User: What is the target, and where does the binder sit?

Expert: It is a fimbrial biogenesis chaperone from Klebsiella. The site is an exposed strand, mixing hydrophobic and basic residues, and its neighbouring loops. A 63-residue minibinder lays its third strand alongside. All structures and binding outcomes here are computed predictions, not assay results.

User: Here is the target: MTVSNTNKGIPVLIQSWVDEGENSKAKAPFMITPPLFRLEPGQDNTLRAVFTGANLAQDRESLFWLNIKTIPSVKKNEVQENTLQLAIKKRLKFIYRPSAVKGLPEENADKLVWKKIGNQIQVTNPTPFYMNFSVITVGGKTFKPTLPEQTYVAPATERLFTIPAGAVGNTISWKIINDYGTSGKEFHSKY

And the starting binder: MKIVKLKNVLAGQKVKVKILLDTNELIEVEMVYKPAKPGSPDTIDVEIKVPDDAHVDVTRTPN

Backbone model:
Amino acid sequence: MTVSNTNKGIPVLIQSWVDEGENSKAKAPFMITPPLFRLEPGQDNTLRAVFTGANLAQDRESLFWLNIKTIPSVKKNEVQENTLQLAIKKRLKFIYRPSAVKGLPEENADKLVWKKIGNQIQVTNPTPFYMNFSVITVGGKTFKPTLPEQTYVAPATERLFTIPAGAVGNTISWKIINDYGTSGKEFHSKY
Amino acid sequence: MKIVKLKNVLAGQKVKVKILLDTNELIEVEMVYKPAKPGSPDTIDVEIKVPDDAHVDVTRTPN
Repeated sequence: MTVSNTNKGIPVLIQSWVDEGENSKAKAPFMITPPLFRLEPGQDNTLRAVFTGANLAQDRESLFWLNIKTIPSVKKNEVQENTLQLAIKKRLKFIYRPSAVKGLPEENADKLVWKKIGNQIQVTNPTPFYMNFSVITVGGKTFKPTLPEQTYVAPATERLFTIPAGAVGNTISWKIINDYGTSGKEFHSKY
Repeated sequence: MKIVKLKNVLAGQKVKVKILLDTNELIEVEMVYKPAKPGSPDTIDVEIKVPDDAHVDVTRTPN
């Protein structure tokens, strides 16, 4: 993965790591190299992930999070002025797919099962893939996630979504983000 | 683009702005107002421009 500094005249400090998520302090079995470096304006650098050894499931995908923290430098002439200190962290899904898991998520996205439970929709994912949604439309209304966990459904599990206000009927459609970060065809079902 | 307004950010207050983009990218902005001298304003207002479709969640801690 390539990281670039597009800021003019301002160097930045880049810190990168993989973790298991915001609610976990467990160390993920991946190290990012280089884990910390300075990036001058207009420069780029390449991040590499190194597997550090662990027993990961071999019959399903595992989800981790890549963090890229950017800290802009402060110019020397600002020492005597009020400052707003900033740090910007980008968090990306980092998915391990074992070689034993065959096929692609988008080839299996038609296997998702949707059921209404009260004012919620349950999606069941019977596949070994994380299903990463680019869009979910319920009764003609687009579901807008408010939490990162609402953007996917894990392998062999289910998740609940609140039906959007103004949704009409019993139709649902969805699109999956592929391995290249683009969305593909639209899938349709009833609930 | 929409504007997220943060009014009355206290000196030394840690503010975290979580931005969930339509692309499912999560951006977290952490900020602290550091006044330089006695007599500086006790608070500042901060504006952040984010994409119209982004979900924004703001948390603040006391000093």

The first trial puts glycine in place of Asn24, phenylalanine in place of Met31 and tryptophan in place of Arg60. What happens?

Expert: Binder Asn24 contacts target Phe133 and Thr151, Met31 rests against target Leu84 and Leu86, and Arg60 has no lasting partner. The set is predicted to be tolerated, without gain, so the parent sequence, our best so far, stays. Gly24 gives up the asparagine's contacts, perhaps offset by binder Thr23 reaching target Lys93 and Ile177.

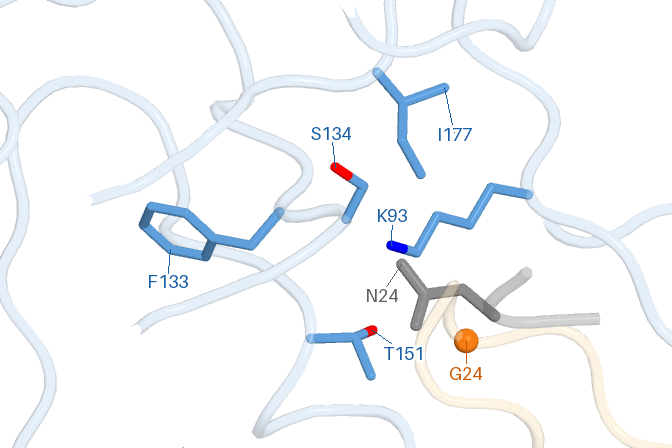
Glycine in place of Asn24 near target Phe133 and Thr151, with the old side chain gray, the new orange and target residues blue. Only one of the repeated predictions is pictured each time, with dashes for its possible hydrogen bonds; the description keeps to bonds found in a majority of the models.

User: What about lysine in place of Leu21 and aspartate in place of Ser40?

Expert: Leu21 makes no stable contact, while loop residue Ser40 hydrogen-bonds to target Asn82. The modelled interaction gets weaker. Asp40 touches Asn82 without that bond, and binder Asn24 loses its contacts; either loss may contribute.

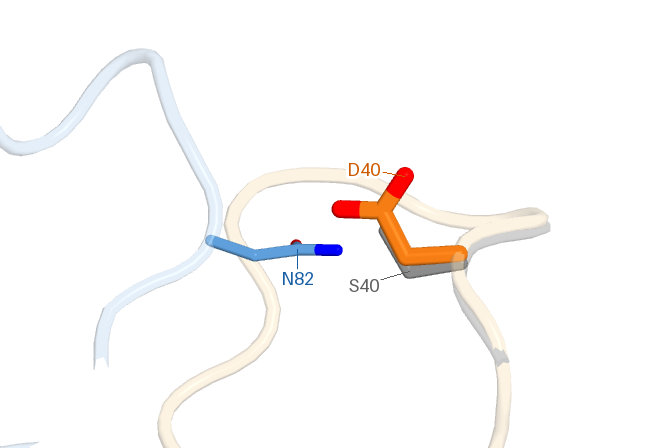
Aspartate in place of Ser40 beside target Asn82, with the old binder overlaid on the new pose.

User: And lysine in place of Pro35?

Expert: This loop proline only grazes target Asn82. The mutation is predicted to be advantageous and joins the parent sequence. Lysine makes just as little contact, so the contacts do not explain the gain.

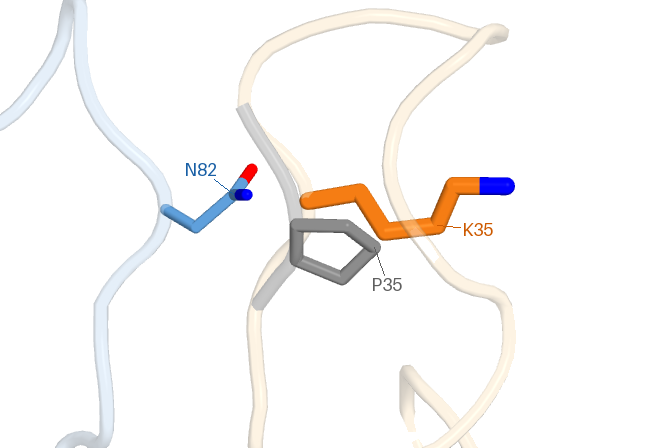
Lysine in place of Pro35 near target Asn82.

User: How does glutamate in place of Leu26 fare?

Expert: Leu26, on the third strand, pairs with target Arg91 through the backbone and lies against both it and target Pro148. Predicted binding is about unchanged, and the parent sequence stays. Glu26 forms a salt bridge with Arg91 but approaches target Glu22, so attraction and repulsion may cancel.

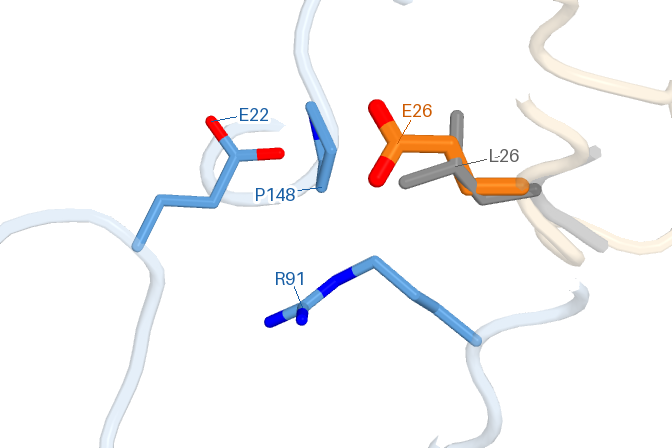
Glutamate in place of Leu26 among target Glu22, Arg91 and Pro148.

User: And glutamine in place of Leu26, against that same arginine and proline?

Expert: It is predicted to be tolerated, but is not kept. Glutamine preserves leucine's contacts, suggesting that they do not require a hydrophobic side chain.

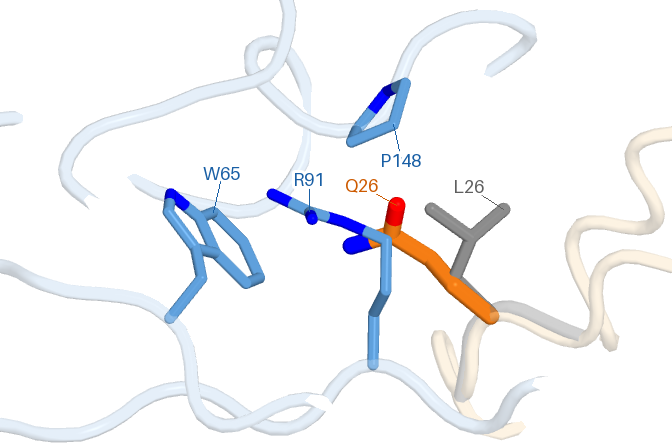
Glutamine in place of Leu26 with target Trp65, Arg91 and Pro148.

User: Suppose glycine in place of Asn24 accompanies glutamate in place of Leu26?

Expert: The old residues meet target Phe133, Thr151, Arg91 and Pro148. This pair is predicted to bind more tightly, and both mutations are carried forward. Binder Thr23 gains a backbone hydrogen bond to target Lys93 and touches target Ile177, while binder Leu20 reaches Pro148. Glycine may let the turn settle closer, though it brought no net gain in the first trial's combination.

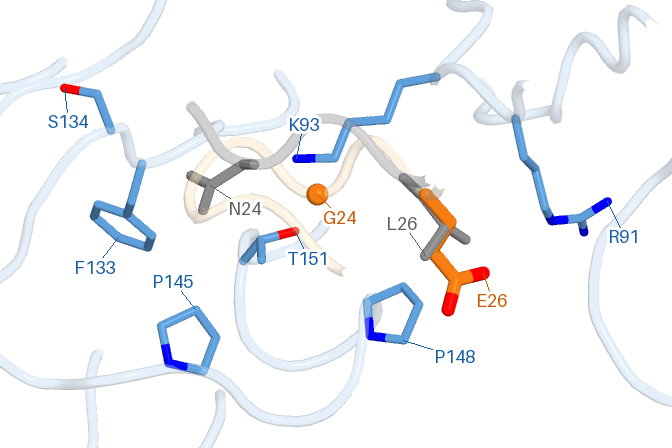
Glycine in place of Asn24 and glutamate in place of Leu26 near target Arg91, Lys93 and Pro148.

User: What does phenylalanine in place of Met31 do alone?

Expert: Met31 sits against target Leu84 and Leu86. The modelled interaction holds level, so methionine stays. The ring covers the same leucines, which seem to accept either hydrophobic side chain.

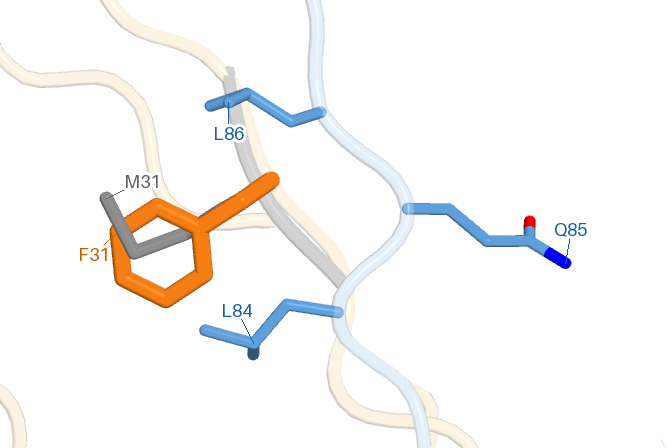
Phenylalanine in place of Met31 beside target Leu84 and Leu86.

User: Next, lysine in place of Ile27 and arginine in place of Tyr33?

Expert: On the third strand, Ile27 skims target Ile88 through Lys90, and Tyr33 leans on target Asn82. The pair is predicted to be severely damaging. Lys27 meets target Ile88, Arg33 shifts to target Leu84, and binder Ala36 and Ser40 lose their hydrogen bonds to Asn82. Loosening that loop may be the cost.

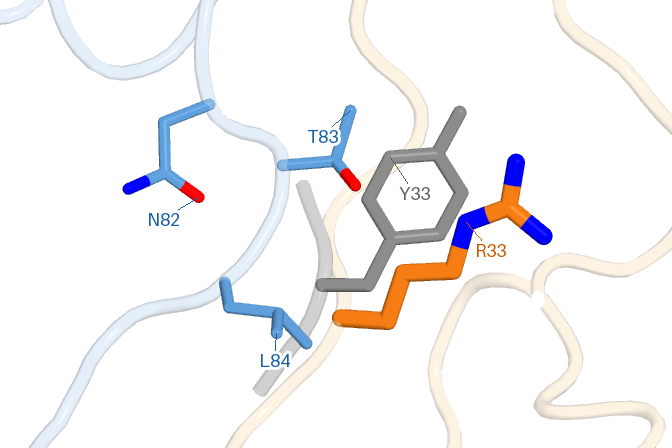
Arginine in place of Tyr33 near target Asn82 and Leu84.

User: How about lysine in place of Leu20 and threonine in place of Ser40?

Expert: Leu20, on the second strand, nestles against target Thr146, Leu147 and Pro148; Ser40 bonds to target Asn82. This variant is predicted to bind worse. Threonine keeps the bond, but lysine hardly reaches its patch, making lost hydrophobic packing the likelier cause.

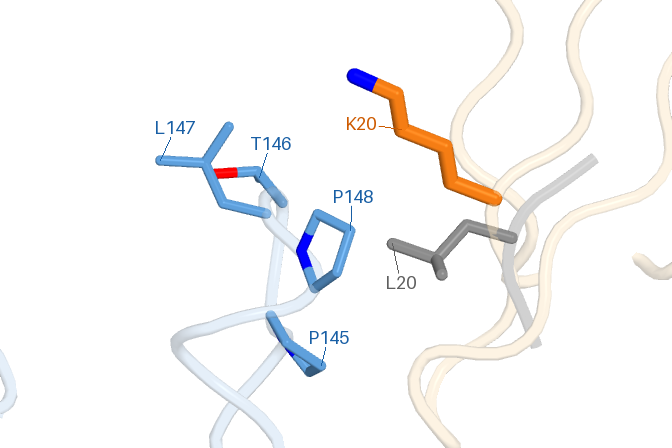
Lysine in place of Leu20 beside target Pro145 through Pro148.

User: Consider asparagine in place of Thr23, isoleucine in place of Val32 and lysine in place of His55.

Expert: On the target, Thr23 contacts Lys93 and Ile177, Val32 pairs with Gln85, and His55 touches Thr146. The mutations are predicted to be tolerated, and none is kept. Only the Ile177 contact disappears; the backbone bonds survive, probably because they depend little on these side chains.

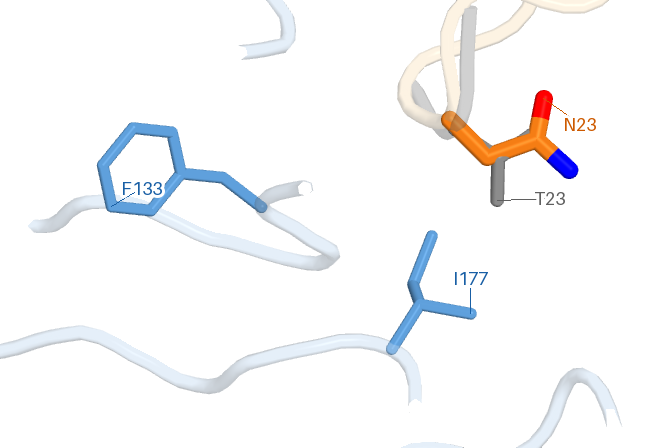
Asparagine in place of Thr23 near target Phe133 and Ile177.

User: What of aspartate in place of Tyr33 and phenylalanine in place of His55?

Expert: Tyr33 rests on target Asn82, and His55 on target Thr146. The modelled interaction gets much weaker. Phe55 keeps its contact, but Asp33 moves to target Gln85, and binder Ala36 loses its Asn82 bond and its contact with target Glu81. Tyrosine may hold this end in position, although it is never changed alone.

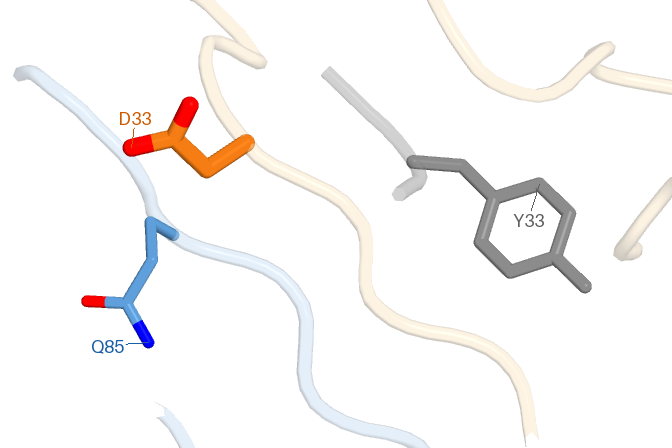
Aspartate in place of Tyr33 by target Gln85, with the old binder overlaid on the new pose.

User: And leucine in place of Lys35?

Expert: Lys35 just brushes target Asn82. Expected affinity is about the same, so lysine remains. Leucine is equally peripheral, which suggests the earlier gain came from removing proline more than from adding charge.

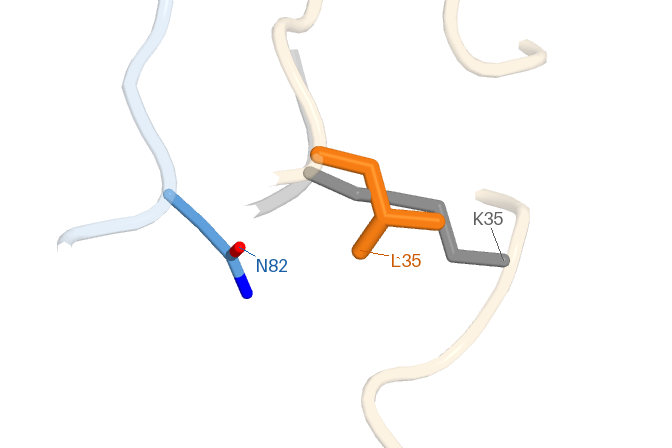
Leucine in place of Lys35 near target Asn82.

User: What follows from serine in place of Gly24 and tryptophan in place of Glu25?

Expert: Gly24 makes only glancing contacts, while Glu25 touches target Leu92 and forms a salt bridge with target Lys90. The pair is expected to reduce affinity sharply. Trp25 loses the bridge, and Ser24 presses on target Lys93, whose bond to binder Thr23 disappears. Both crowding and lost charge pairing are plausible causes.

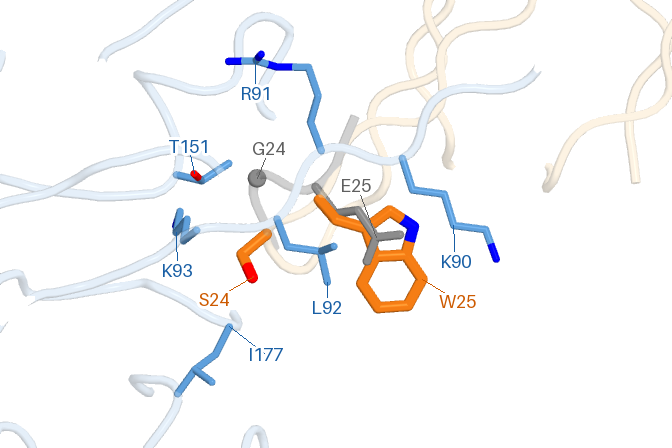
Serine in place of Gly24 and tryptophan in place of Glu25 near target Lys90, Leu92 and Lys93.

User: Now glutamine in place of Glu28, methionine in place of Glu30 and phenylalanine in place of Met31?

Expert: Glu28 forms a salt bridge with target Lys89, Glu30 pairs with the backbone of target Ala87, and Met31 covers target Leu84 and Leu86. The trio is expected to enhance affinity and enters the parent sequence. Gln28 trades the bridge for a hydrogen bond to target Glu22, and Met30 adds packing against Ala87. Phe31 was neutral alone, so the other two probably matter more.

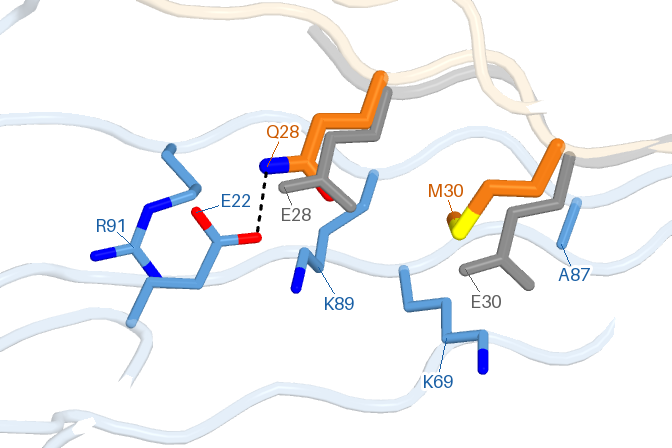
Glutamine in place of Glu28 and methionine in place of Glu30 near target Glu22, Ala87 and Lys89.

User: What about glutamate in place of Gln28 with tryptophan in place of Arg60?

Expert: Gln28 bonds to target Glu22 and Lys89; Arg60 has no regular partner. The variant is predicted to bind more weakly. Trp60 finds no partner either, while Glu28 regains the Lys89 bridge but loses the Glu22 bond. A neutral hydrogen-bond donor seems better suited beside that acid.

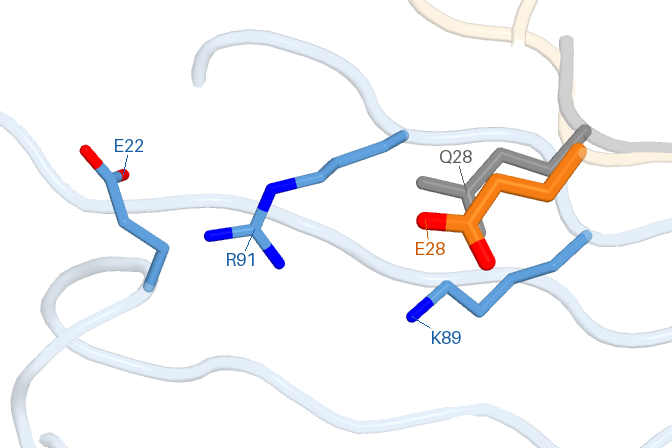
Glutamate in place of Gln28 among target Glu22, Lys89 and Arg91.

User: And glutamate in place of Met30, lysine in place of Thr59 and tryptophan in place of Arg60?

Expert: Only Met30 consistently touches the target, at Ala87. This set is predicted to be damaging. Glu30 retains the backbone bond but loses the packing, a likely cause, though the other mutations could contribute.

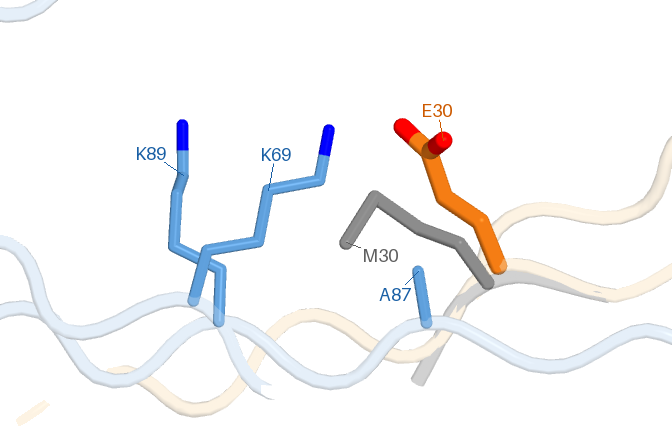
Glutamate in place of Met30 near target Lys69, Ala87 and Lys89.

User: How do arginine in place of Lys18, asparagine in place of Gly24 and aspartate in place of Glu26 fare?

Expert: Lys18 forms a salt bridge with target Glu22, Gly24 skims the surface, and Glu26 pairs with target Arg91. The design is predicted to bind far worse. Its placement on the target is too uncertain for contacts to explain why.

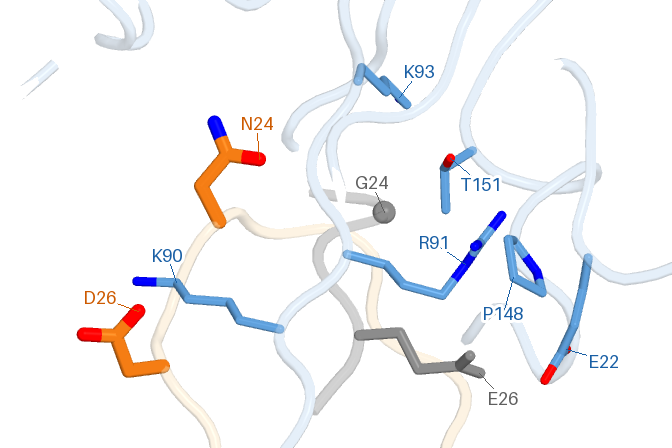
Asparagine in place of Gly24 and aspartate in place of Glu26, overlaid on the earlier pose near target Arg91 and Lys93.

User: And aspartate in place of Lys18?

Expert: Lys18 reaches from the second strand to target Glu22. The modelled interaction gets weaker. Aspartate makes no lasting contact, and binder Gln28 also loses its Glu22 bond, suggesting that positive charge belongs here.

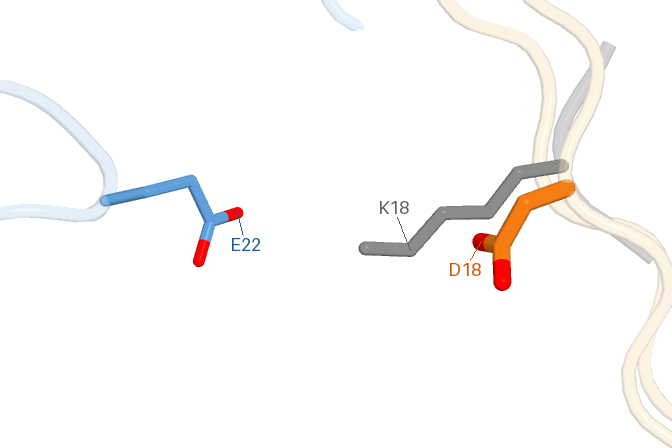
Aspartate in place of Lys18 near target Glu22.

User: Which design comes out best?

Expert: The best sequence is: MKIVKLKNVLAGQKVKVKILLDTGEEIQVMFVYKKAKPGSPDTIDVEIKVPDDAHVDVTRTPN

It carries Gly24, Glu26, Gln28, Met30, Phe31 and Lys35. It is predicted to bind far better than the start, with a confidently modelled interface.

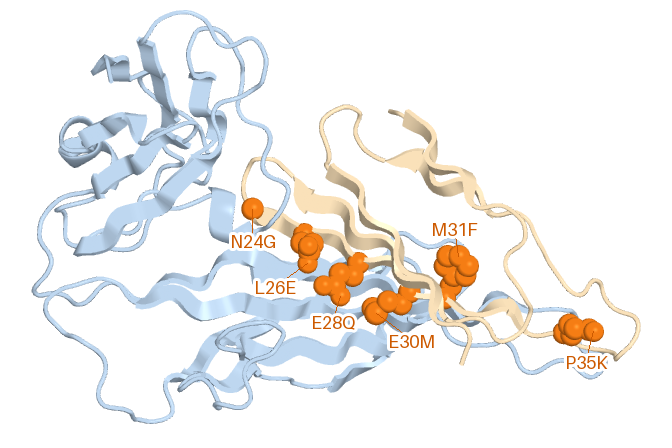
The final complex, with the target pale blue, the binder pale orange and side chains that differ from the start as orange spheres.

User: What does this target want from a binder?

Expert: The predictions favor a strand whose positions 26 to 34 pair through the backbone with target Arg91 to Thr83. Along it, they favor a neutral amide at 28, hydrophobic side chains at 30 and 31, and tyrosine at 33, with the following loop hydrogen-bonded to target Asn82. Nearby, they favor binder Lys18 opposite target Glu22, binder Leu20 against the target loop around Leu147, glycine at 24, and binder Glu25 beside target Lys90. Binder positions 26 and 35 are more permissive.

They disfavor proline at 35 and aspartate at 18. Judging only from combined mutations, they also disfavor charges at 20 or 33, glutamate at 28 or 30, and added bulk at 24 and 25.